# Fitting an antibody to a DUF5611 surface

How does one binder satisfy both acidic side chains, which are costly to strip of water, and hydrophobic ones, which favor burial? This site on a DUF5611 domain-containing protein from Methanobacteriaceae presents both.

Target sequence: MEVKVENYGFADKLDPEDKDMSFVTYKISKLAFSSLEFLKGNLEGDVKVKDDSLYLTIFYDDELFPFHSKEAKLKIDDFIAREEIEMTVFISSFLEDM

Starting antibody Fv: VH: QVQLQESGPGLVKPSETLSLTCTVSGFSMKRFSLHWVRQAPGKGLEWLGVIKKNGKTYYNTPFTSRLTISVDTSKNQFSLKLSSVTAADTAVYYCARFQFIYLSHWGQGTLVTVSS VL: EIVLTQSPDFQSVTPKEKVTITCRASQSNNNLLHWYQQKPDQSPKLLIKHGFFQASGIPSRFSGSGSGTDFTLTINSLEAEDAATYYCQQYEGGLYTFGQGTKLEIK

Co-folded model of the target and the binder:
Amino acid sequence: MEVKVENYGFADKLDPEDKDMSFVTYKISKLAFSSLEFLKGNLEGDVKVKDDSLYLTIFYDDELFPFHSKEAKLKIDDFIAREEIEMTVFISSFLEDM
Amino acid sequence: QVQLQESGPGLVKPSETLSLTCTVSGFSMKRFSLHWVRQAPGKGLEWLGVIKKNGKTYYNTPFTSRLTISVDTSKNQFSLKLSSVTAADTAVYYCARFQFIYLSHWGQGTLVTVSS
Amino acid sequence: EIVLTQSPDFQSVTPKEKVTITCRASQSNNNLLHWYQQKPDQSPKLLIKHGFFQASGIPSRFSGSGSGTDFTLTINSLEAEDAATYYCQQYEGGLYTFGQGTKLEIK
Repeated sequence: MEVKVENYGFADKLDPEDKDMSFVTYKISKLAFSSLEFLKGNLEGDVKVKDDSLYLTIFYDDELFPFHSKEAKLKIDDFIAREEIEMTVFISSFLEDM
Repeated sequence: QVQLQESGPGLVKPSETLSLTCTVSGFSMKRFSLHWVRQAPGKGLEWLGVIKKNGKTYYNTPFTSRLTISVDTSKNQFSLKLSSVTAADTAVYYCARFQFIYLSHWGQGTLVTVSS
Repeated sequence: EIVLTQSPDFQSVTPKEKVTITCRASQSNNNLLHWYQQKPDQSPKLLIKHGFFQASGIPSRFSGSGSGTDFTLTINSLEAEDAATYYCQQYEGGLYTFGQGTKLEIK
């Protein structure tokens, strides 16, 4: 099982009504079929399935995202790495309850 | 800037219905679940219930017959109604925003006293 | 139904000491245990996510550990400002449960 941040940005690019928010889309891949079906049926959030991978979009306010400024952009790699680790732990733990 | 603010009467008579409103700003209500949590004086936190972003409600077992949580997205408001109150319902009431799997933002709380 | 039992209920502590607070779940749920801090007359604040990860802005002296049914919050080198009540919280099946709380006071 592998978790990668696929995309991120300001949420108003997804929906104009979501100003003052950001999003992160996680790609969850290398899943056994039973795990994919379990996540698809039980994971809350904005979930889409494509090509045997699951895509989960989480919305955040700008206070949680370091990339709302030029200086914050320099920290994006560290933030993304932290998000990937935390989501990996969450998904792994969620699957143990399967 | 994310803000949640509880409002409602500070005093409610026994057997009546407690009604509270949580007014929110700085985020889209359609993207987050909202929770109600209370704390009796000198006691711990007690989860009351949630309204999910899809409109479904889940209530803590002791409250399923008395509690209604609702949302009005046009007013940026969540509401709580707790019927048939007694002195045991005296507490500080919080609304809180759920960030995916944890309660990331809380209102400042409002004290409701149930007294004759 | 999951019940969270914290230990101790109350502890009087000296600054600079190491403090350990435990939370035991009645059923295993590895993915959704969190810790909150509530200072006197304040709203609760998220402290530790998923049993392990510090929330944003939380000092490094706070750490979490554990798995299955047994979780621990540790404060290394207690500061006076850490006098508060600490709650564990678990999510399962749309329901949320708090532990009864652990109150820390400064000697």

Every structure and outcome here comes from computational prediction and assessment of the interface, and none is measured. Binder residues are marked HC (heavy chain) or LC (light chain), unmarked residues are the target's, and numbering is sequential along each chain. Each mutant is built on and compared with the baseline, the best design so far, and only a predicted gain is carried forward.

## LC A55E

Problem: LC Ala55, in CDR-L2, has no lasting contact with the target. What does adding a carboxylate do?

Solution: Predicted binding is essentially unchanged. The glutamate finds no steady partner either, so its charge probably goes unused.

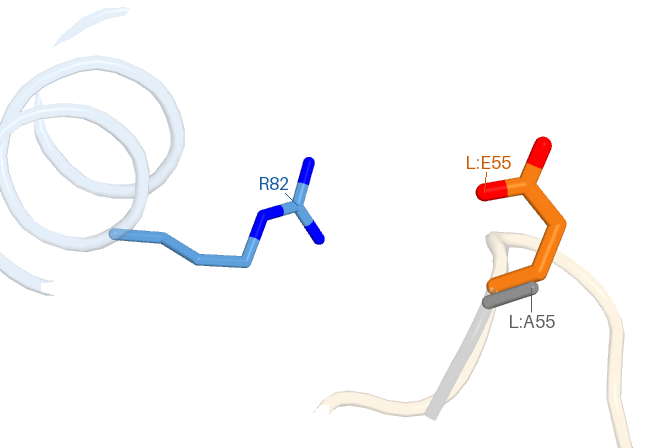
LC A55E with target Arg82, showing the old side chain in gray, the new in orange and the target in blue. Only one of the repeated predictions is pictured each time, with dashes for its possible hydrogen bonds; the text goes by what most predictions agree on, which may be fewer bonds.

## LC K49H

Problem: Framework residue LC Lys49 forms a salt bridge with Glu86 but lies near the like-charged Arg82. How does histidine fare between them?

Solution: The mutant is predicted to bind more weakly. Its pose is too uncertain to interpret, so we can only suspect that a shorter, mostly neutral side chain gives up the pairing with Glu86.

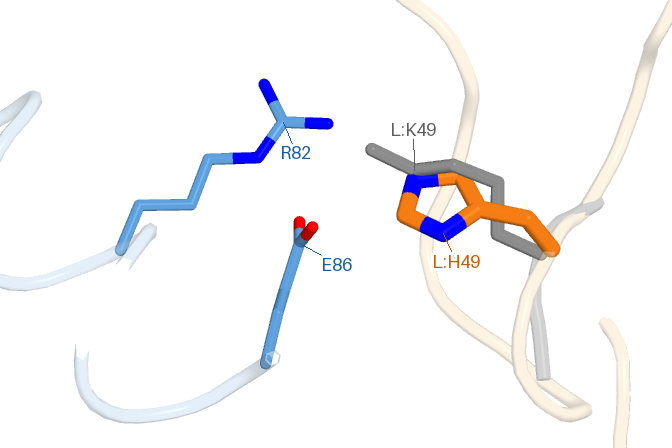
LC K49H, overlaid on the earlier design's pose, with target Arg82 and Glu86.

## LC N31Q

Problem: LC Asn31, in CDR-L1, rests against Ser93. What if its amide reaches one carbon farther?

Solution: The prediction stays about level. Glutamine hydrogen-bonds to Asp97, but that bond may only repay the cost of displacing water.

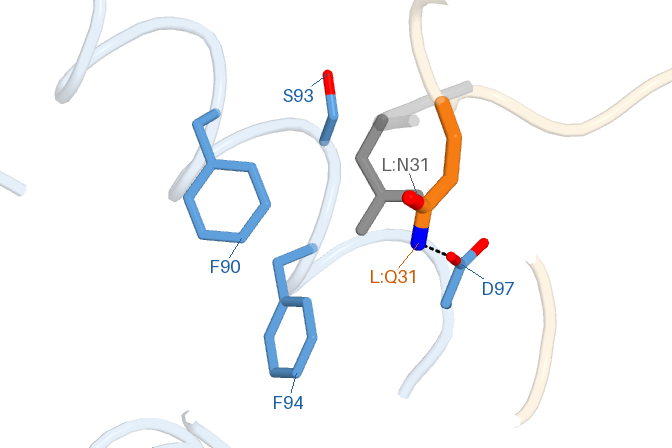
LC N31Q with target Phe90, Ser93, Phe94 and Asp97.

## LC G94N

Problem: LC Gly94, in CDR-L3, makes no consistent target contact. Does giving it a side chain matter?

Solution: It brings a predicted gain, and LC G94N enters the baseline. Asparagine has no steady contact either. Elsewhere, HC Ser28 gains a hydrogen bond to the Glu17 backbone, while LC Tyr91 loses its bond to Glu44. These contacts do not explain the gain, though replacing glycine might stiffen the loop.

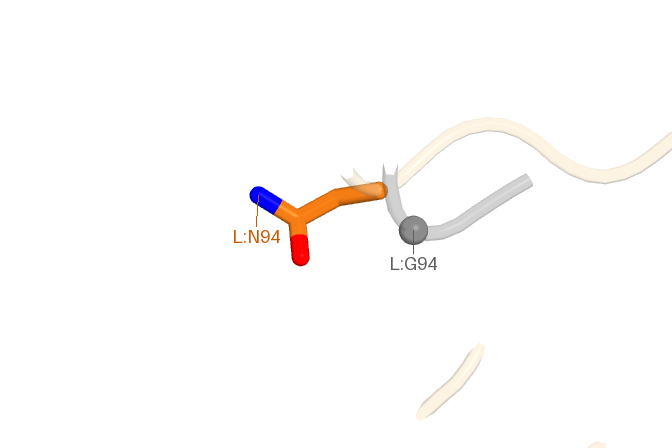
LC G94N, with no target residue near enough to draw.

## HC F27Y

Problem: HC Phe27, in CDR-H1, grazes Met21. What does a hydroxyl on the ring change?

Solution: Predicted binding hardly moves. Tyrosine only brushes Asp61, so both rings appear peripheral here. HC Lys53 also loses its salt bridge to Asp46.

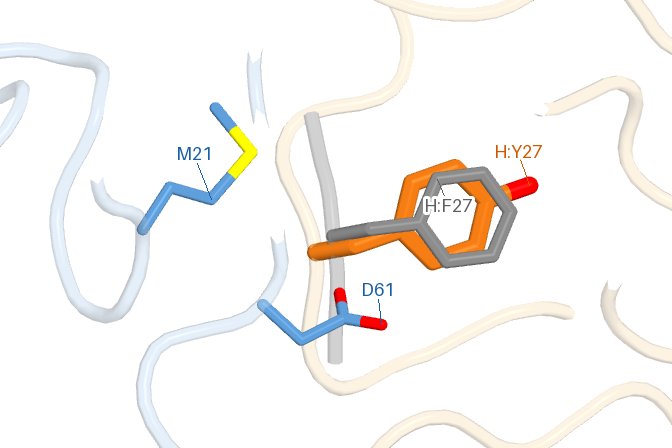
HC F27Y with target Met21 and Asp61.

## HC K53S

Problem: HC Lys53, in CDR-H2, lies against Gly45 and pairs with Asp46. What happens with a small, neutral serine?

Solution: The result is a predicted loss. Serine makes no steady contact, HC Ser28 loses its bond to Glu17, and LC Lys49 comes close to Arg82. Lysine's reach may matter as well as its charge, since the previous mutant loses the same salt bridge without evident cost.

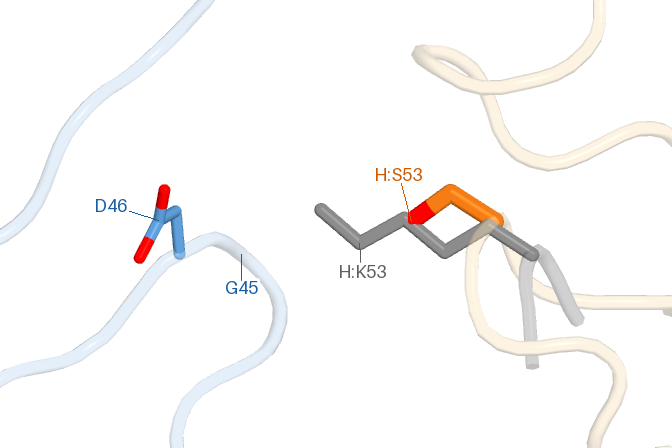
HC K53S with target Gly45 and Asp46.

## HC F100E

Problem: HC Phe100, in CDR-H3, sits among Leu56, Ile58, Met87 and Phe90. How does glutamate compare?

Solution: This mutant is predicted to bind far more weakly. Glutamate retains only Ile58, and the HC Lys53 bridge to Asp46 disappears, although the HC Gln1 backbone gains a bond to Glu63. The likely penalty is twofold: broad hydrophobic packing is lost, and a charge lands among nonpolar groups that cannot replace its water.

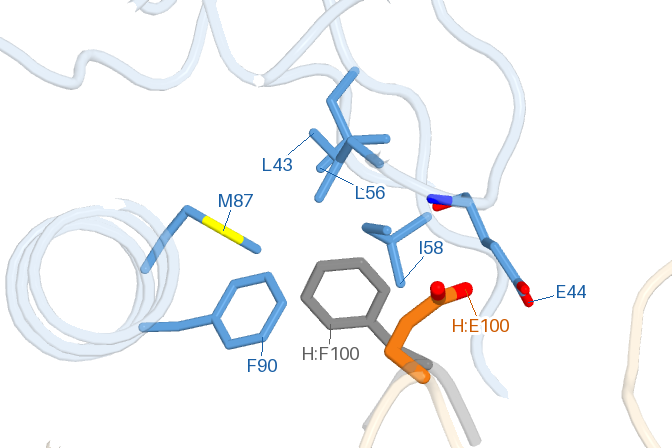
HC F100E with target Leu43, Glu44, Leu56, Ile58, Met87 and Phe90.

## HC R31Y/R97S

Problem: HC Arg31, in CDR-H1, pairs with Asp15, Asp18 and Asp46 and leans on Met21 and Phe59. HC Arg97, in CDR-H3, pairs with Asp61. What follows when they become tyrosine and serine?

Solution: A large predicted loss follows, and the pose shifts. HC Tyr31 keeps only Phe59, HC Ser97 has no steady partner, and HC Ser28 lets go of Glu17, Asp18 and Met21. New packing, including HC Tyr102 against Tyr60, does not compensate. Removing positive charge from beside an acidic surface plausibly hurts, but this mutant cannot separate the two mutations.

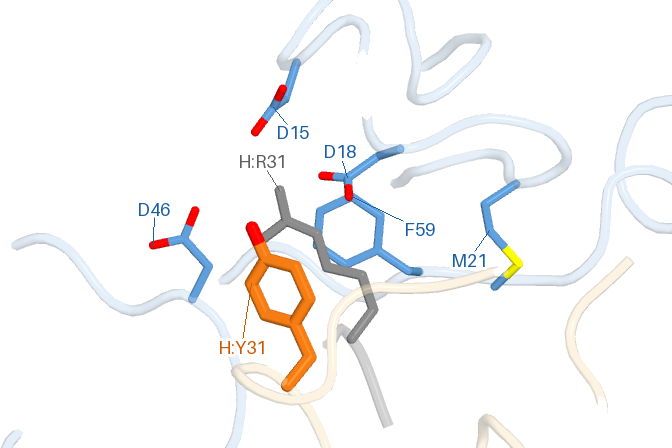
HC R31Y with target Asp15, Asp18, Met21, Asp46 and Phe59.

## LC N29Q

Problem: LC Asn29, in CDR-L1, just reaches Asp97. Does a longer amide make a difference?

Solution: No appreciable difference is predicted. Glutamine also just skims Asp97, so the added length apparently buys nothing.

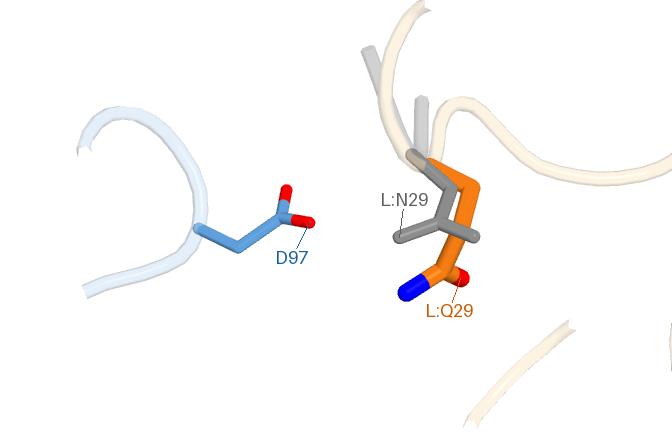
LC N29Q with target Asp97.

## LC F53L

Problem: LC Phe53, in CDR-L2, lies on the helical residues Glu86 and Val89. What if the side chain stays hydrophobic but becomes aliphatic?

Solution: Leucine gives a predicted loss. It leaves Val89 and scarcely meets Glu86, suggesting that this helix face needs the reach and breadth of a ring.

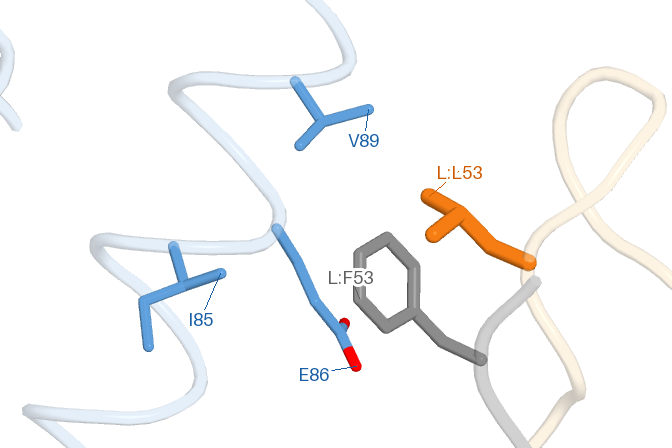
LC F53L with target Ile85, Glu86 and Val89.

## LC L32I

Problem: LC Leu32, in CDR-L1, makes glancing contact with Phe90. What does moving its branch point do?

Solution: The mutant is predicted to bind more tightly, so LC L32I joins the baseline. Isoleucine settles against Phe90. Because the two side chains are isomers, a better match of shape is the likely reason.

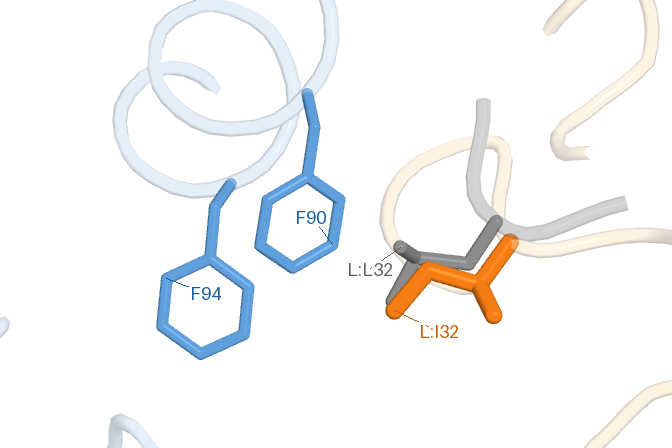
LC L32I with target Phe90 and Phe94.

## LC N30S

Problem: LC Asn30, in CDR-L1, contacts Phe94 and Asp97, and its backbone hydrogen-bonds to Asp97. How does the smaller serine do?

Solution: It comes out about even in predicted binding. Serine keeps only a faint contact with Asp97, so the contacts alone do not explain the tolerance.

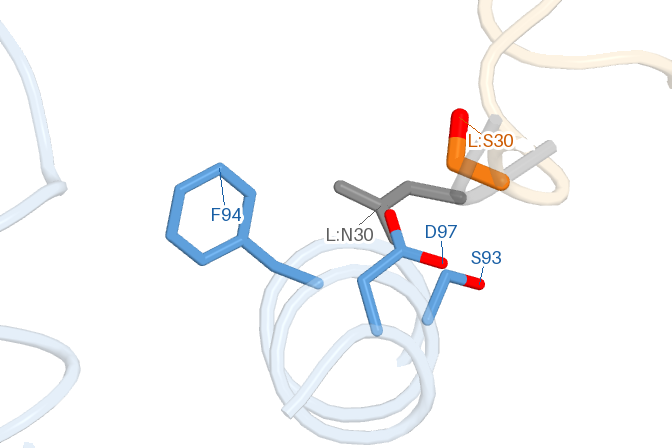
LC N30S with target Ser93, Phe94 and Asp97.

## HC K52R/K53T

Problem: In CDR-H2, HC Lys52 pairs with Glu44 and HC Lys53 with Asp46. What is the net effect of arginine and threonine there?

Solution: Together they give a predicted loss. HC Arg52 keeps the salt bridge and presses against Glu44, which also gains a hydrogen bond from HC Ser33. HC Thr53 has no steady contact, however, and the LC Asn30 backbone bond to Asp97 is lost. Given the HC K53S result, shortening HC Lys53 is the likelier cause, although arginine is untested alone.

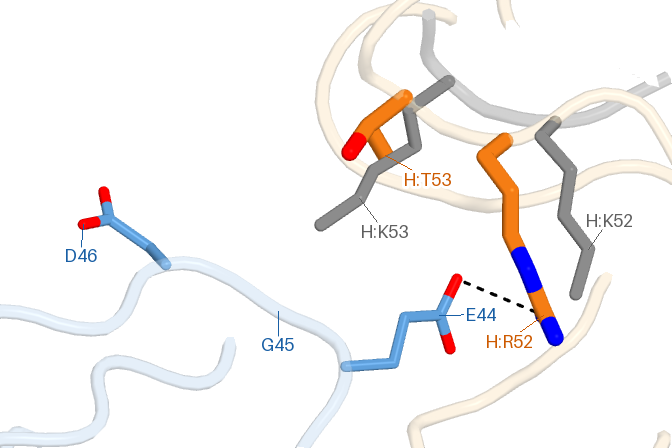
HC K52R/K53T with target Glu44, Gly45 and Asp46.

## HC K30R

Problem: HC Lys30, in CDR-H1, forms salt bridges with Asp15 and Glu17. What does arginine's broader charged group do?

Solution: Predicted binding remains much the same. Arginine adds Asp18 to those partners while HC Arg31 loses Asp15, so the neighbors may simply be redistributing the same acids.

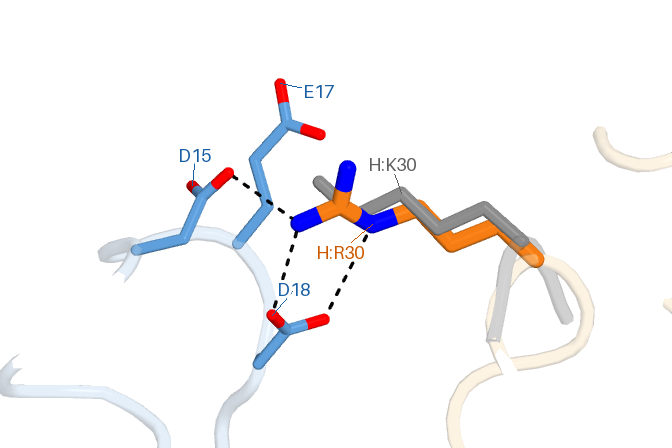
HC K30R with target Asp15, Glu17 and Asp18.

## HC R31Y/LC H50G

Problem: HC Arg31 still engages Asp15, Asp18, Asp46, Met21 and Phe59, while LC His50, in CDR-L2, rests on Val89 and Phe90. What happens with tyrosine and glycine in their places?

Solution: The pair yields a predicted gain, and both mutations enter the baseline. HC Tyr31 hydrogen-bonds to Asp18 and lies against it and Phe59, while LC Gly50 hardly reaches Phe90. Glu44 gains a hydrogen bond from HC Ser33 and packing from HC Phe98. HC Lys30 trades Glu17 for Asp18, and HC Ser28 releases Glu17 and Met21.

The interface may be settling into a better fit, but this comparison credits neither mutation alone. It does suggest that the earlier HC R31Y/R97S loss involves removing HC Arg97.

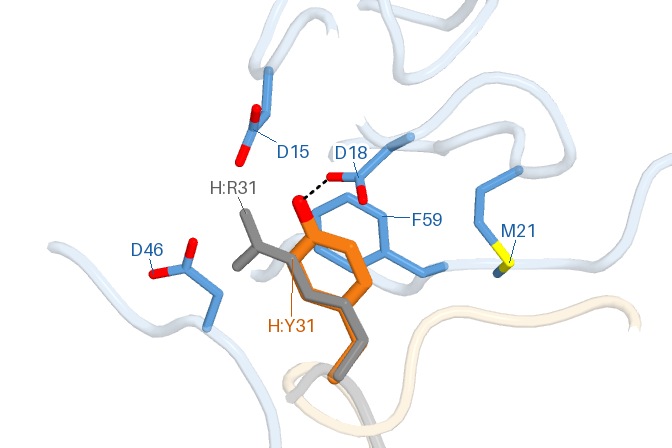
HC R31Y beside target Asp15, Asp18, Met21, Asp46 and Phe59.

## HC K30R beside HC Tyr31

Problem: HC Lys30 now pairs with Asp15 and Asp18. Does arginine behave differently with a tyrosine next door?

Solution: Again the prediction is about level. Arginine keeps the same partners, suggesting that either positive side chain serves.

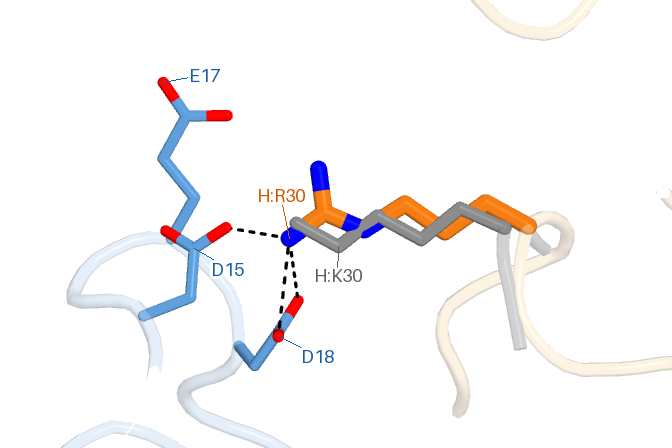
HC K30R beside target Asp15, Glu17 and Asp18.

## LC G50H

Problem: LC Gly50 makes only marginal contact with Phe90. What does restoring histidine do?

Solution: The mutant is predicted to bind more weakly, so glycine stays. Histidine regains Val89 and Phe90, and HC Gln99 meets Leu64. However, HC Ser33 and HC Phe98 lose Glu44, and HC Ile101 loses Phe94. This reversal isolates a benefit from glycine alongside HC Tyr31, perhaps because removing bulk lets the heavy chain seat better.

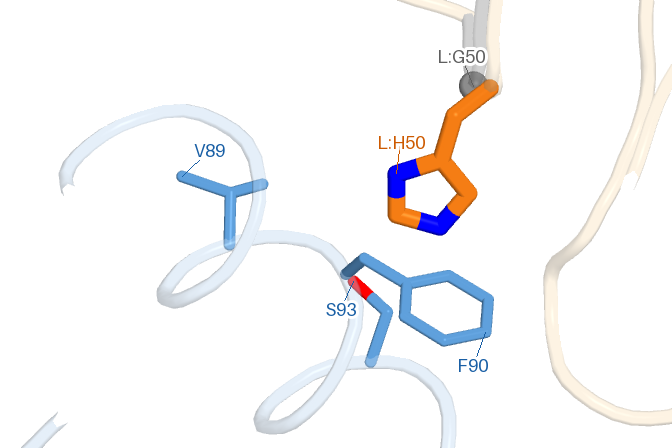
LC G50H with target Val89, Phe90 and Ser93.

## HC R31Y with LC L32I/H50G/G94N

This combination is the best overall. It is predicted to bind far more tightly than the start, with moderate confidence in the modelled interface.

Final sequence: VH: QVQLQESGPGLVKPSETLSLTCTVSGFSMKYFSLHWVRQAPGKGLEWLGVIKKNGKTYYNTPFTSRLTISVDTSKNQFSLKLSSVTAADTAVYYCARFQFIYLSHWGQGTLVTVSS VL: EIVLTQSPDFQSVTPKEKVTITCRASQSNNNILHWYQQKPDQSPKLLIKGGFFQASGIPSRFSGSGSGTDFTLTINSLEAEDAATYYCQQYEGNLYTFGQGTKLEIK

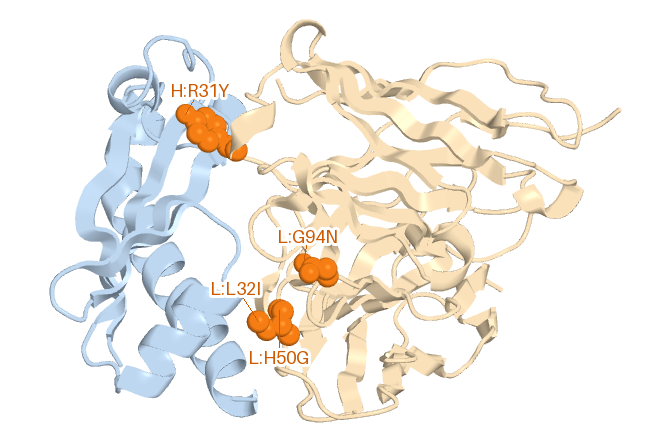
The final complex, with the target in pale blue, the binder in pale orange and the side chains that differ from the start as orange spheres.

What does this target want from a binder? On its hydrophobic surface, the predictions favor well-shaped nonpolar side chains: HC Phe100 against Leu43, Leu56, Ile58 and Met87, LC Ile32 against Phe90 and Phe94, and the LC Phe53 ring over Val89.

Near the acids, they favor long, positive side chains: lysine or arginine at HC position 30, HC Lys53 reaching Gly45 and, less certainly, HC Lys52 at Glu44, HC Arg97 at Asp61 and LC Lys49 at Glu86. Tyrosine can serve at HC position 31. They also favor glycine at LC position 50 and asparagine at LC position 94, both apparently acting indirectly.

The predictions argue against putting an acid at HC position 100, shortening HC Lys53 or LC Phe53, and placing histidine at LC position 49 or 50. Extra polar contacts at the rim offer little, and a new local contact is best weighed against what it displaces elsewhere.